The surface this binder covers is mostly helical, with an adjoining loop, and it mixes hydrophobic side chains with many acidic ones. It belongs to a CdiI immunity protein domain-containing protein from an unclassified Amycolatopsis. The binder is a nanobody of 123 residues. All structures and binding outcomes here are computed, and none has been measured.

Target sequence: MPMSRHFEDFLTAYCAAEEDLTDTAKILRQHPDSELAQRVRAEIDTVISDRLLTLDDARRLMSRTFRTPAEAAEWLAARRVEWFGP

Starting nanobody: QVQLVESGGGLVQAGGSLRLSCAASESISSLDLIGWFRQAPGPEREFVATIFIESGSTYYRNSVKGRFTISRDNAKNTVYLQMNNMKPEDTAVYYCAAVDVLASSSSGGFFYWGQGTQVTVSS

This is the structural model for those sequences.
């Protein structure tokens, strides 16, 4: 299953702008009960585990380049911990 | 639901300047971020510049750093993109975008996009 439109819009709006995503992390941590945050949290584990963030999608949605799908998934896993905790 | 209306696009010679405006139908101080994306002929829409409203932090695509400046006027509910030293590769339709983390799907969603304004840089 591909990533949802919602998750793609989230990546583009929040993750294309910043290098370290400090403002994004702050917003998500301040609003853990928001519908936006809850939907991102509900999908992100599947996106990571199933390698749904392809190299083409990372470049297209976020202007980010990775060498392998595993590297992209690892990057997203680190962001998941930063955004939502262990 | 927030509506965004872009203006200020047009034709400019290389090296010239333009200022784009993005007028919001509601207060921009309630948004999480507002920014600019662009789409050249081709499939991809690329990030240009964003301002995060609470922190005031601004971010730019590397290829526009030092040439483009994003700013806001809360009294006018407007965000601006000042584009200086423009190059032919800046030619695109420019879109304003905004996010409200507290919005809901029943209120029209979280992500708002304008209809776009054409910017053309002639060599």
């Amino acid at each position: 299953m591909p990533m949802s439109r919602h998750f793609e819009d989230f990546l583009t709006a929040y993750c294309a702008a910043e290098e370290d995503l400090t403002d994004t992390a702050k917003i998500l941590r301040q609003h853990p009960d928001s519908e936006l945050a809850q939907r991102v949290r509900a999908e992100i584990d599947t996106v990571i585990s199933d390698r749904l963030l392809t190299l083409d999608d990372a470049r297209r949605l976020m202007s980010r380049t990775f060498r392998t799908p595993a590297e992209a998934a690892e990057w997203l896993a680190a962001r998941r911990v930063e955004w939502f905790g262990p | 639901q927030v509506q965004l209306v872009e203006s200020g696009g047009g034709l400019v010679q290389a090296g010239g300047s333009l200022r784009l405006s993005c007028a919001a139908s509601e207060s921009i101080s309630s948004l999480d971020l507002i920014g600019w994306f662009r789409q050249a002929p081709g499939p991809e829409r690329e990030f240009v510049a964003t301002i995060f409203i609470e922190s005031g932090s601004t971010y730019y695509r590397n290829s526009v750093k030092g040439r483009f400046t994003i700013s806001r006027d809360n009294a006018k509910n407007t965000v601006y993109l000042q584009m200086n030293n423009m190059k032919p590769e800046d030619t695109a339709v420019y879109y304003c975008a905004a996010v409200d983390v507290l919005a809901s799907s029943s209120s029209g969603g979280f992500f708002y996009w304008g209809q776009g304004t054409q910017v053309t840089v002639s060599s």

Numbering runs sequentially along each chain and follows no antibody scheme. In the starting model, the binder's CDR1 lies against target Y14 and I27, its CDR2 meets the region around target D23, and its CDR3 reaches target residues including H6, D9 and L36. Every change is made in the nanobody, on the best design so far.

## Mutant 1: S57N and V99P

Problem: With S57N in CDR2 and V99P in CDR3, is predicted binding better, worse or the same as for the starting design?

Solution: Better, and both changes are carried forward. N57 keeps serine's hydrogen bond to target D23 and also rests against that residue. P99 touches target Y14, as valine does. The binder's F110 gains a backbone hydrogen bond to target D9, while its V101 and L102 leave target H31. Proline may stiffen CDR3 helpfully, but neither change can be credited alone.

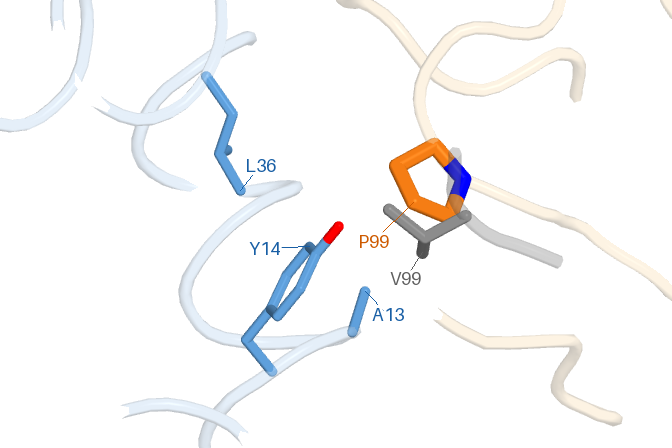
V99P beside target A13, Y14 and L36, with the old side chain in gray, the new one in orange and target residues in blue. Only one of the repeated predictions is pictured each time, with dashes for its possible hydrogen bonds; the discussion ignores those that don't recur across predictions.

## Mutant 2: D32T

Problem: After D32T in CDR1, is this a worse binder than the best design so far?

Solution: Yes, it is predicted to bind worse, so D32 stays. Aspartate hydrogen-bonds to target Y14 and lies against both Y14 and I27. Threonine keeps the bond and the I27 contact but no longer nestles against Y14, perhaps because its branched shape fits there less well.

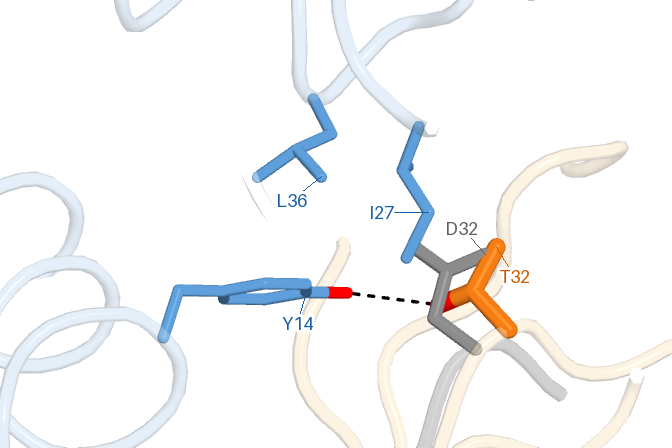
D32T with target Y14, I27 and L36.

## Mutant 3: S105T

Problem: Should we worry that S105T in CDR3 might wreck binding?

Solution: No, it should enhance it, and T105 is carried forward. In this background, neither serine nor threonine makes a lasting contact with the target. The binder's Y59 newly leans on target D23, but the contacts offer no direct explanation for the gain.

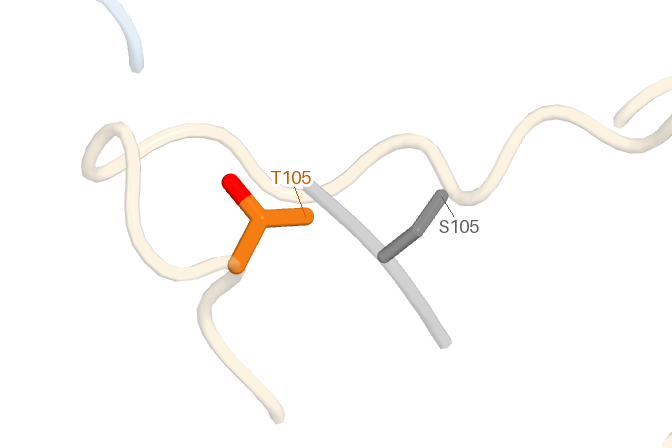
S105T, with the old binder laid onto the new pose and no target residue near enough to draw.

## Mutant 4: S107P

Problem: Would you expect S107P in CDR3 to destabilise the complex?

Solution: Yes, the complex is likely destabilised, and S107 stays. Serine only grazes target R5, and proline has no persistent partner. The binder's V101 loses target L36, and its F111 loses target T12 and a backbone hydrogen bond to D9. Proline's constrained backbone may bend the loop away from these contacts.

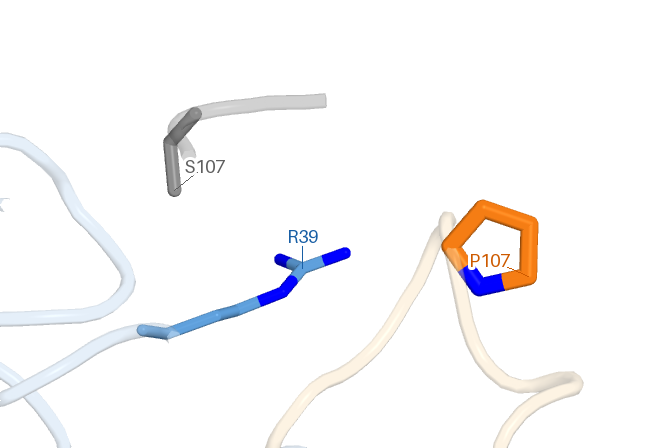
S107P near target R39, with the old binder laid onto the new pose.

## Mutant 5: L33P

Problem: Would L33P in CDR1 bind the target less well than the best design so far?

Solution: Yes, far less well in the prediction, so it is dropped. Leucine covers target A13 and Y14, whereas proline reaches only Y14. The binder moves, and its neighbouring D32 loses target Y14 and I27. Proline probably both underfills the site and distorts the loop.

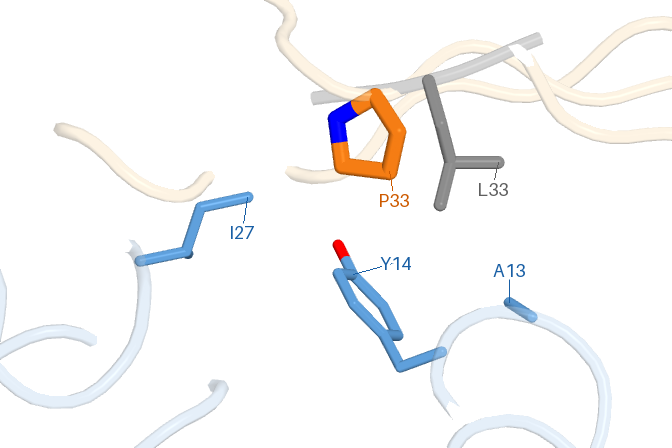
L33P with target A13, Y14 and I27.

## Mutant 6: L33I and F110R

Problem: If L33I in CDR1 and F110R in CDR3 were adopted, would they be worth keeping?

Solution: No, predicted binding declines sharply, and neither is kept. Isoleucine preserves leucine's contacts with target A13 and Y14. Arginine gives up phenylalanine's hold on target H6, D9, F10 and Y14, including the backbone hydrogen bond to D9, and the binder shifts. A charged group probably suits this largely aromatic patch poorly, though the pairing leaves each change's share uncertain.

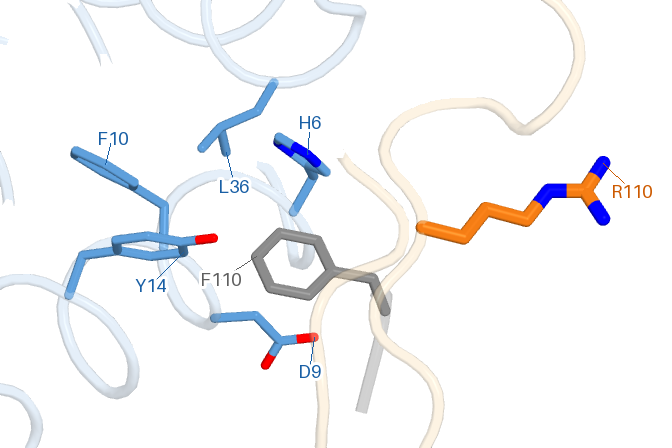
F110R with target H6, D9, F10, Y14 and L36.

## Mutant 7: S55G

Problem: Is S55G in CDR2 better, worse or the same for binding, compared with the best design so far?

Solution: Far worse by computation, so S55 stays. Serine's hydroxyl hydrogen-bonds to target D23, and glycine has no side chain to offer. The binder's N62 also loses its hydrogen bond to target E18. The aspartate seems to need a donor at position 55, and glycine may also loosen the loop.

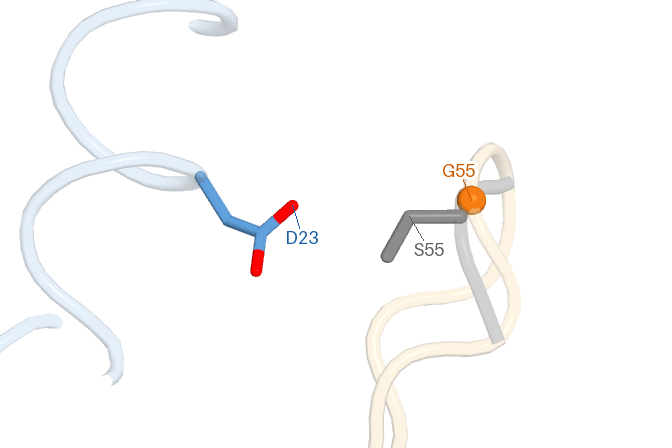
S55G with target D23.

## Mutant 8: Y59L

Problem: Does Y59L in CDR2 make a worse binder than the best design so far?

Solution: Yes, it is predicted to bind much worse, and Y59 stays. Tyrosine lies across target A17, D20 and D23 and hydrogen-bonds to D23. Leucine cannot form that side-chain bond, and it touches target Y14 and D23 in a different docking arrangement. The ring and hydroxyl together probably help set the binder's orientation.

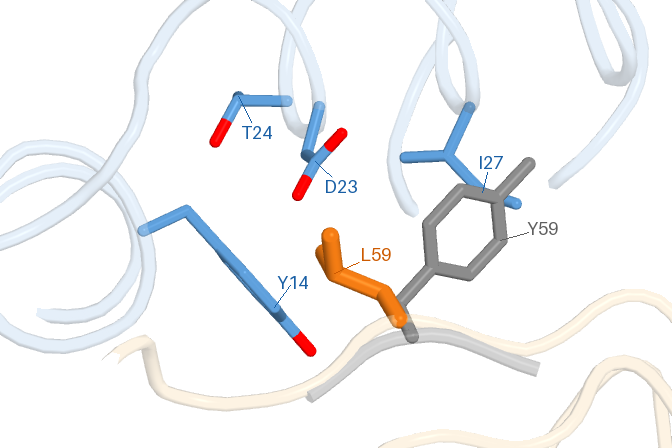
Y59L with target Y14, D23, T24 and I27, the old binder laid onto the new pose.

## Mutant 9: S55K

Problem: Is there reason to fear that S55K in CDR2 will spoil binding?

Solution: Yes, binding is predicted to worsen greatly, so it is dropped. Lysine might seem a natural partner for target D23, but it loses serine's hydrogen bond and ends up near target K26, another positive charge. The binder also slips from its position. Taken with the glycine result, this suggests that position 55 needs a short hydrogen-bond donor.

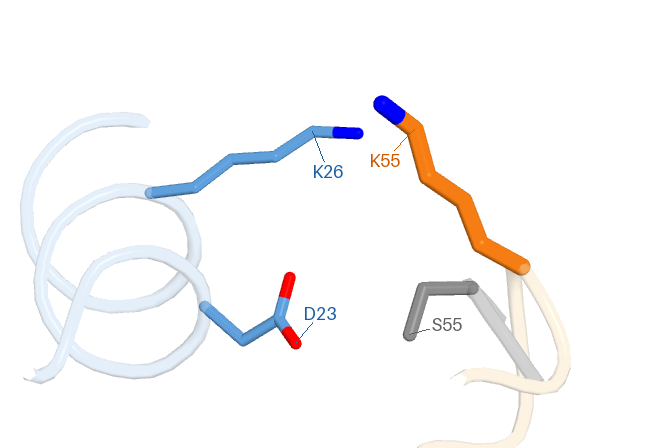
S55K with target D23 and K26.

## Mutant 10: F52Y

Problem: Would you expect F52Y in CDR2 to make the complex less stable?

Solution: Yes, the complex is likely much less stable, and F52 stays. Tyrosine keeps phenylalanine's contacts with target D23 and I27 and adds a hydrogen bond to T24. However, the binder's Y59 loses target D20, and its F111 loses target T12 and the backbone bond to D9. Accommodating the hydroxyl may cost more across the interface than the new bond repays.

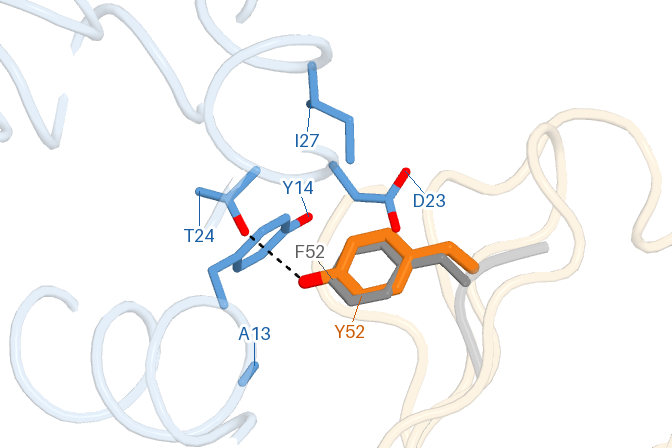
F52Y with target A13, Y14, D23, T24 and I27.

## Mutant 11: L33A

Problem: Would L33A in CDR1 hold the target less well than the best design so far?

Solution: Yes, far less well in the model, so L33 stays. Alanine falls short of target A13 and Y14, both of which leucine touches. The binder shifts, and its F110 loses the backbone bond to target D9. As with proline, too little hydrophobic bulk is a plausible cause.

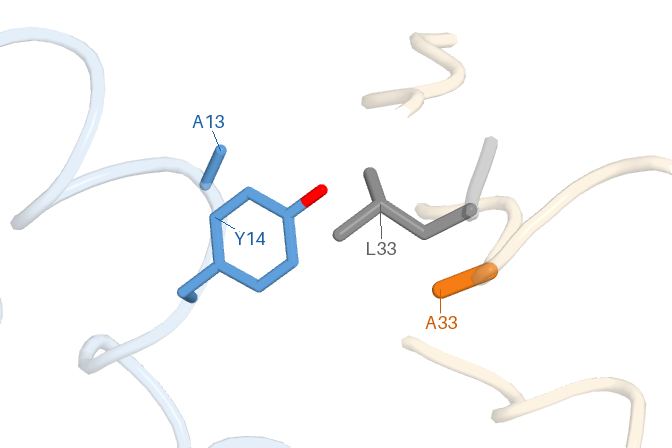
L33A with target A13 and Y14.

## Mutant 12: F110L

Problem: Would F110L in CDR3 be worth keeping for binding purposes?

Solution: Not especially. Predicted binding barely changes, and F110 stays. Leucine retains the contacts with target H6, D9, F10 and Y14 and the backbone bond to D9. It also reaches target L36, although the binder's Y59 and N62 lose contacts. This site appears to accept a large hydrophobic side chain with or without a ring.

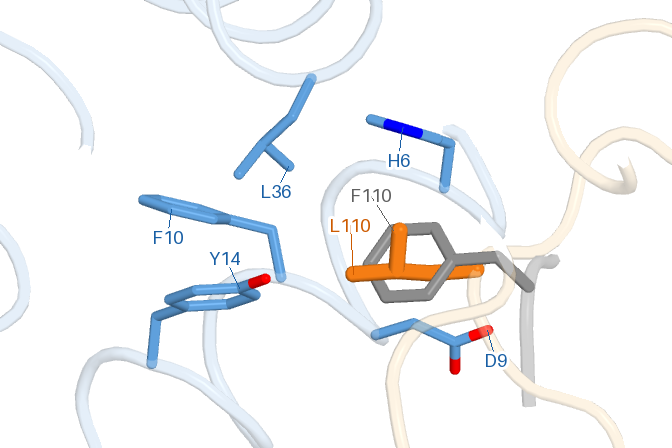
F110L with target H6, D9, F10, Y14 and L36.

## Mutant 13: V101S

Problem: Does V101S in CDR3 bind better than, worse than or the same as the best design so far?

Solution: Worse, according to the prediction, so V101 stays. Valine sits against target E35 and L36, while serine settles against neither. A smaller, polar side chain is probably a poor match for the target's leucine.

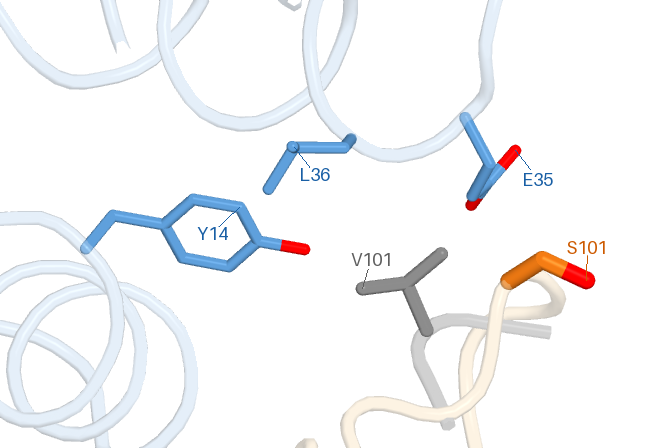
V101S with target Y14, E35 and L36.

## Mutant 14: F111L

Problem: After F111L in CDR3, is this a worse binder than the best design so far?

Solution: No, it is predicted to bind better, and L111 is carried forward. Both residues touch target D9, T12 and A13 and make a backbone hydrogen bond to D9. The unchanged contacts do not explain the gain, though leucine may fit this stretch of helix more comfortably than a rigid ring.

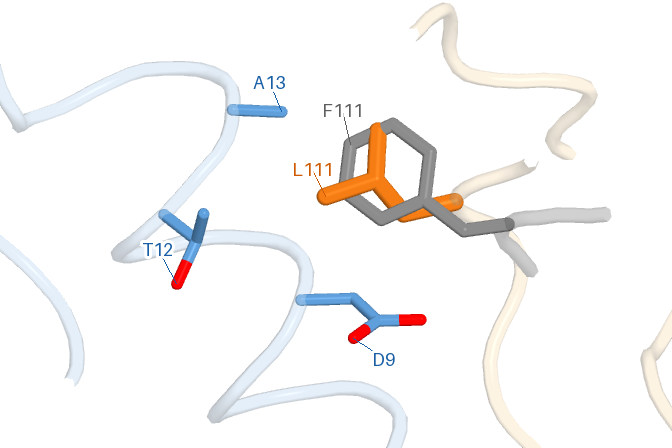
F111L with target D9, T12 and A13.

## Mutant 15: D32R

Problem: Should we worry that D32R in CDR1 might ruin binding?

Solution: Yes, binding is predicted to worsen severely, so D32 stays. Aspartate fits against target Y14 and I27 and hydrogen-bonds to Y14. With arginine, the binder cannot be placed reliably, so its contacts are unknown. The greater length or the reversed charge could be responsible.

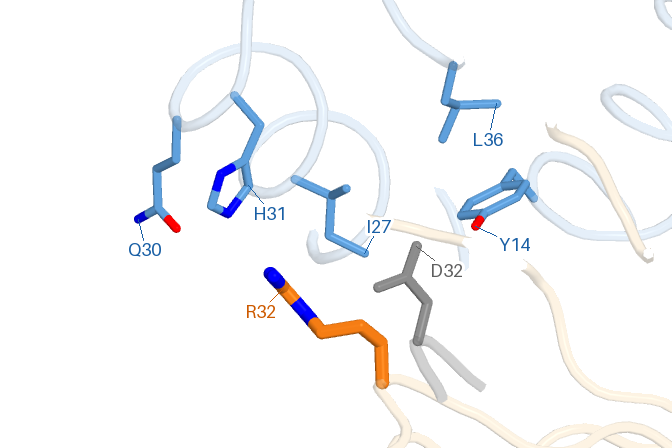
D32R with target Y14, I27, Q30, H31 and L36.

## Mutant 16: D32E and N57D

Problem: Would you expect D32E in CDR1 and N57D in CDR2 to destabilise the complex?

Solution: Yes, it is likely destabilised greatly, and neither change is kept. The binder shifts. Position 32 leaves target Y14 and I27 for S34, E35 and L36, hydrogen-bonding to the backbone of the last two. Position 57 trades its bond to target D23 for one to H31. Repulsion between D57 and target D23 is plausible, as is a poor fit for the longer glutamate, but the two effects cannot be separated.

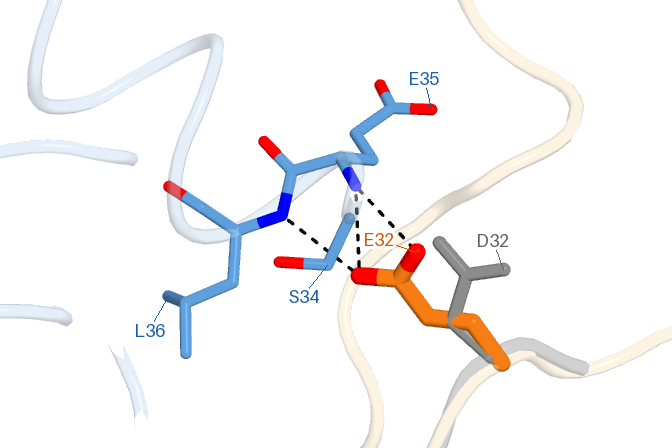
D32E with target S34, E35 and L36, the old binder laid onto the new pose.

## What this target wants

The best design overall is mutant 14, which carries S57N, V99P, S105T and F111L. Its modelled interface is confident, and it is predicted to bind far better than the starting nanobody.

Final nanobody: QVQLVESGGGLVQAGGSLRLSCAASESISSLDLIGWFRQAPGPEREFVATIFIESGNTYYRNSVKGRFTISRDNAKNTVYLQMNNMKPEDTAVYYCAAPDVLASTSSGGFLYWGQGTQVTVSS

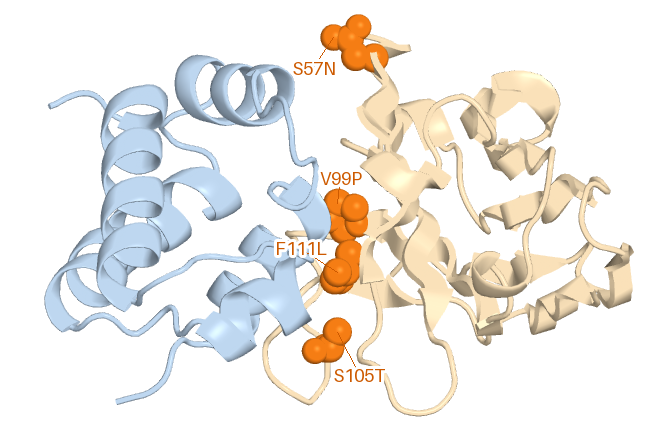
The final complex, with the target in pale blue, the binder in pale orange and side chains that differ from the start as orange spheres.

Around target D23, the predictions favor uncharged hydrogen-bond donors, supplied by the binder's S55, N57 and Y59, with F52 alongside and reaching target I27. Around target Y14, they favor the binder's D32 for its hydrogen bond and fit, and L33 for hydrophobic bulk. P99 also sits there, though its benefit is seen only together with N57.

In CDR3, the predictions favor hydrophobic side chains: valine at 101 against target L36, phenylalanine or leucine at 110 against target H6, F10 and Y14, and leucine at 111 against target T12 and A13. The backbone at 110 and 111 bonds to target D9. Threonine is preferred at 105 without a direct contact. Framework residues, untested here, complete the interface, including F37 and W113 on target T12, F47 on target A16 and A17, and K65 in a salt bridge with target E19.

The predictions argue against proline at binder positions 33 and 107, shrinking 33 or 101, removing the hydroxyl at 55 or 59, and adding one at 52. They also disfavor threonine or arginine at 32 and lysine at 55. Arginine at 110, glutamate at 32 and aspartate at 57 are suspect, although each is tested only alongside another change.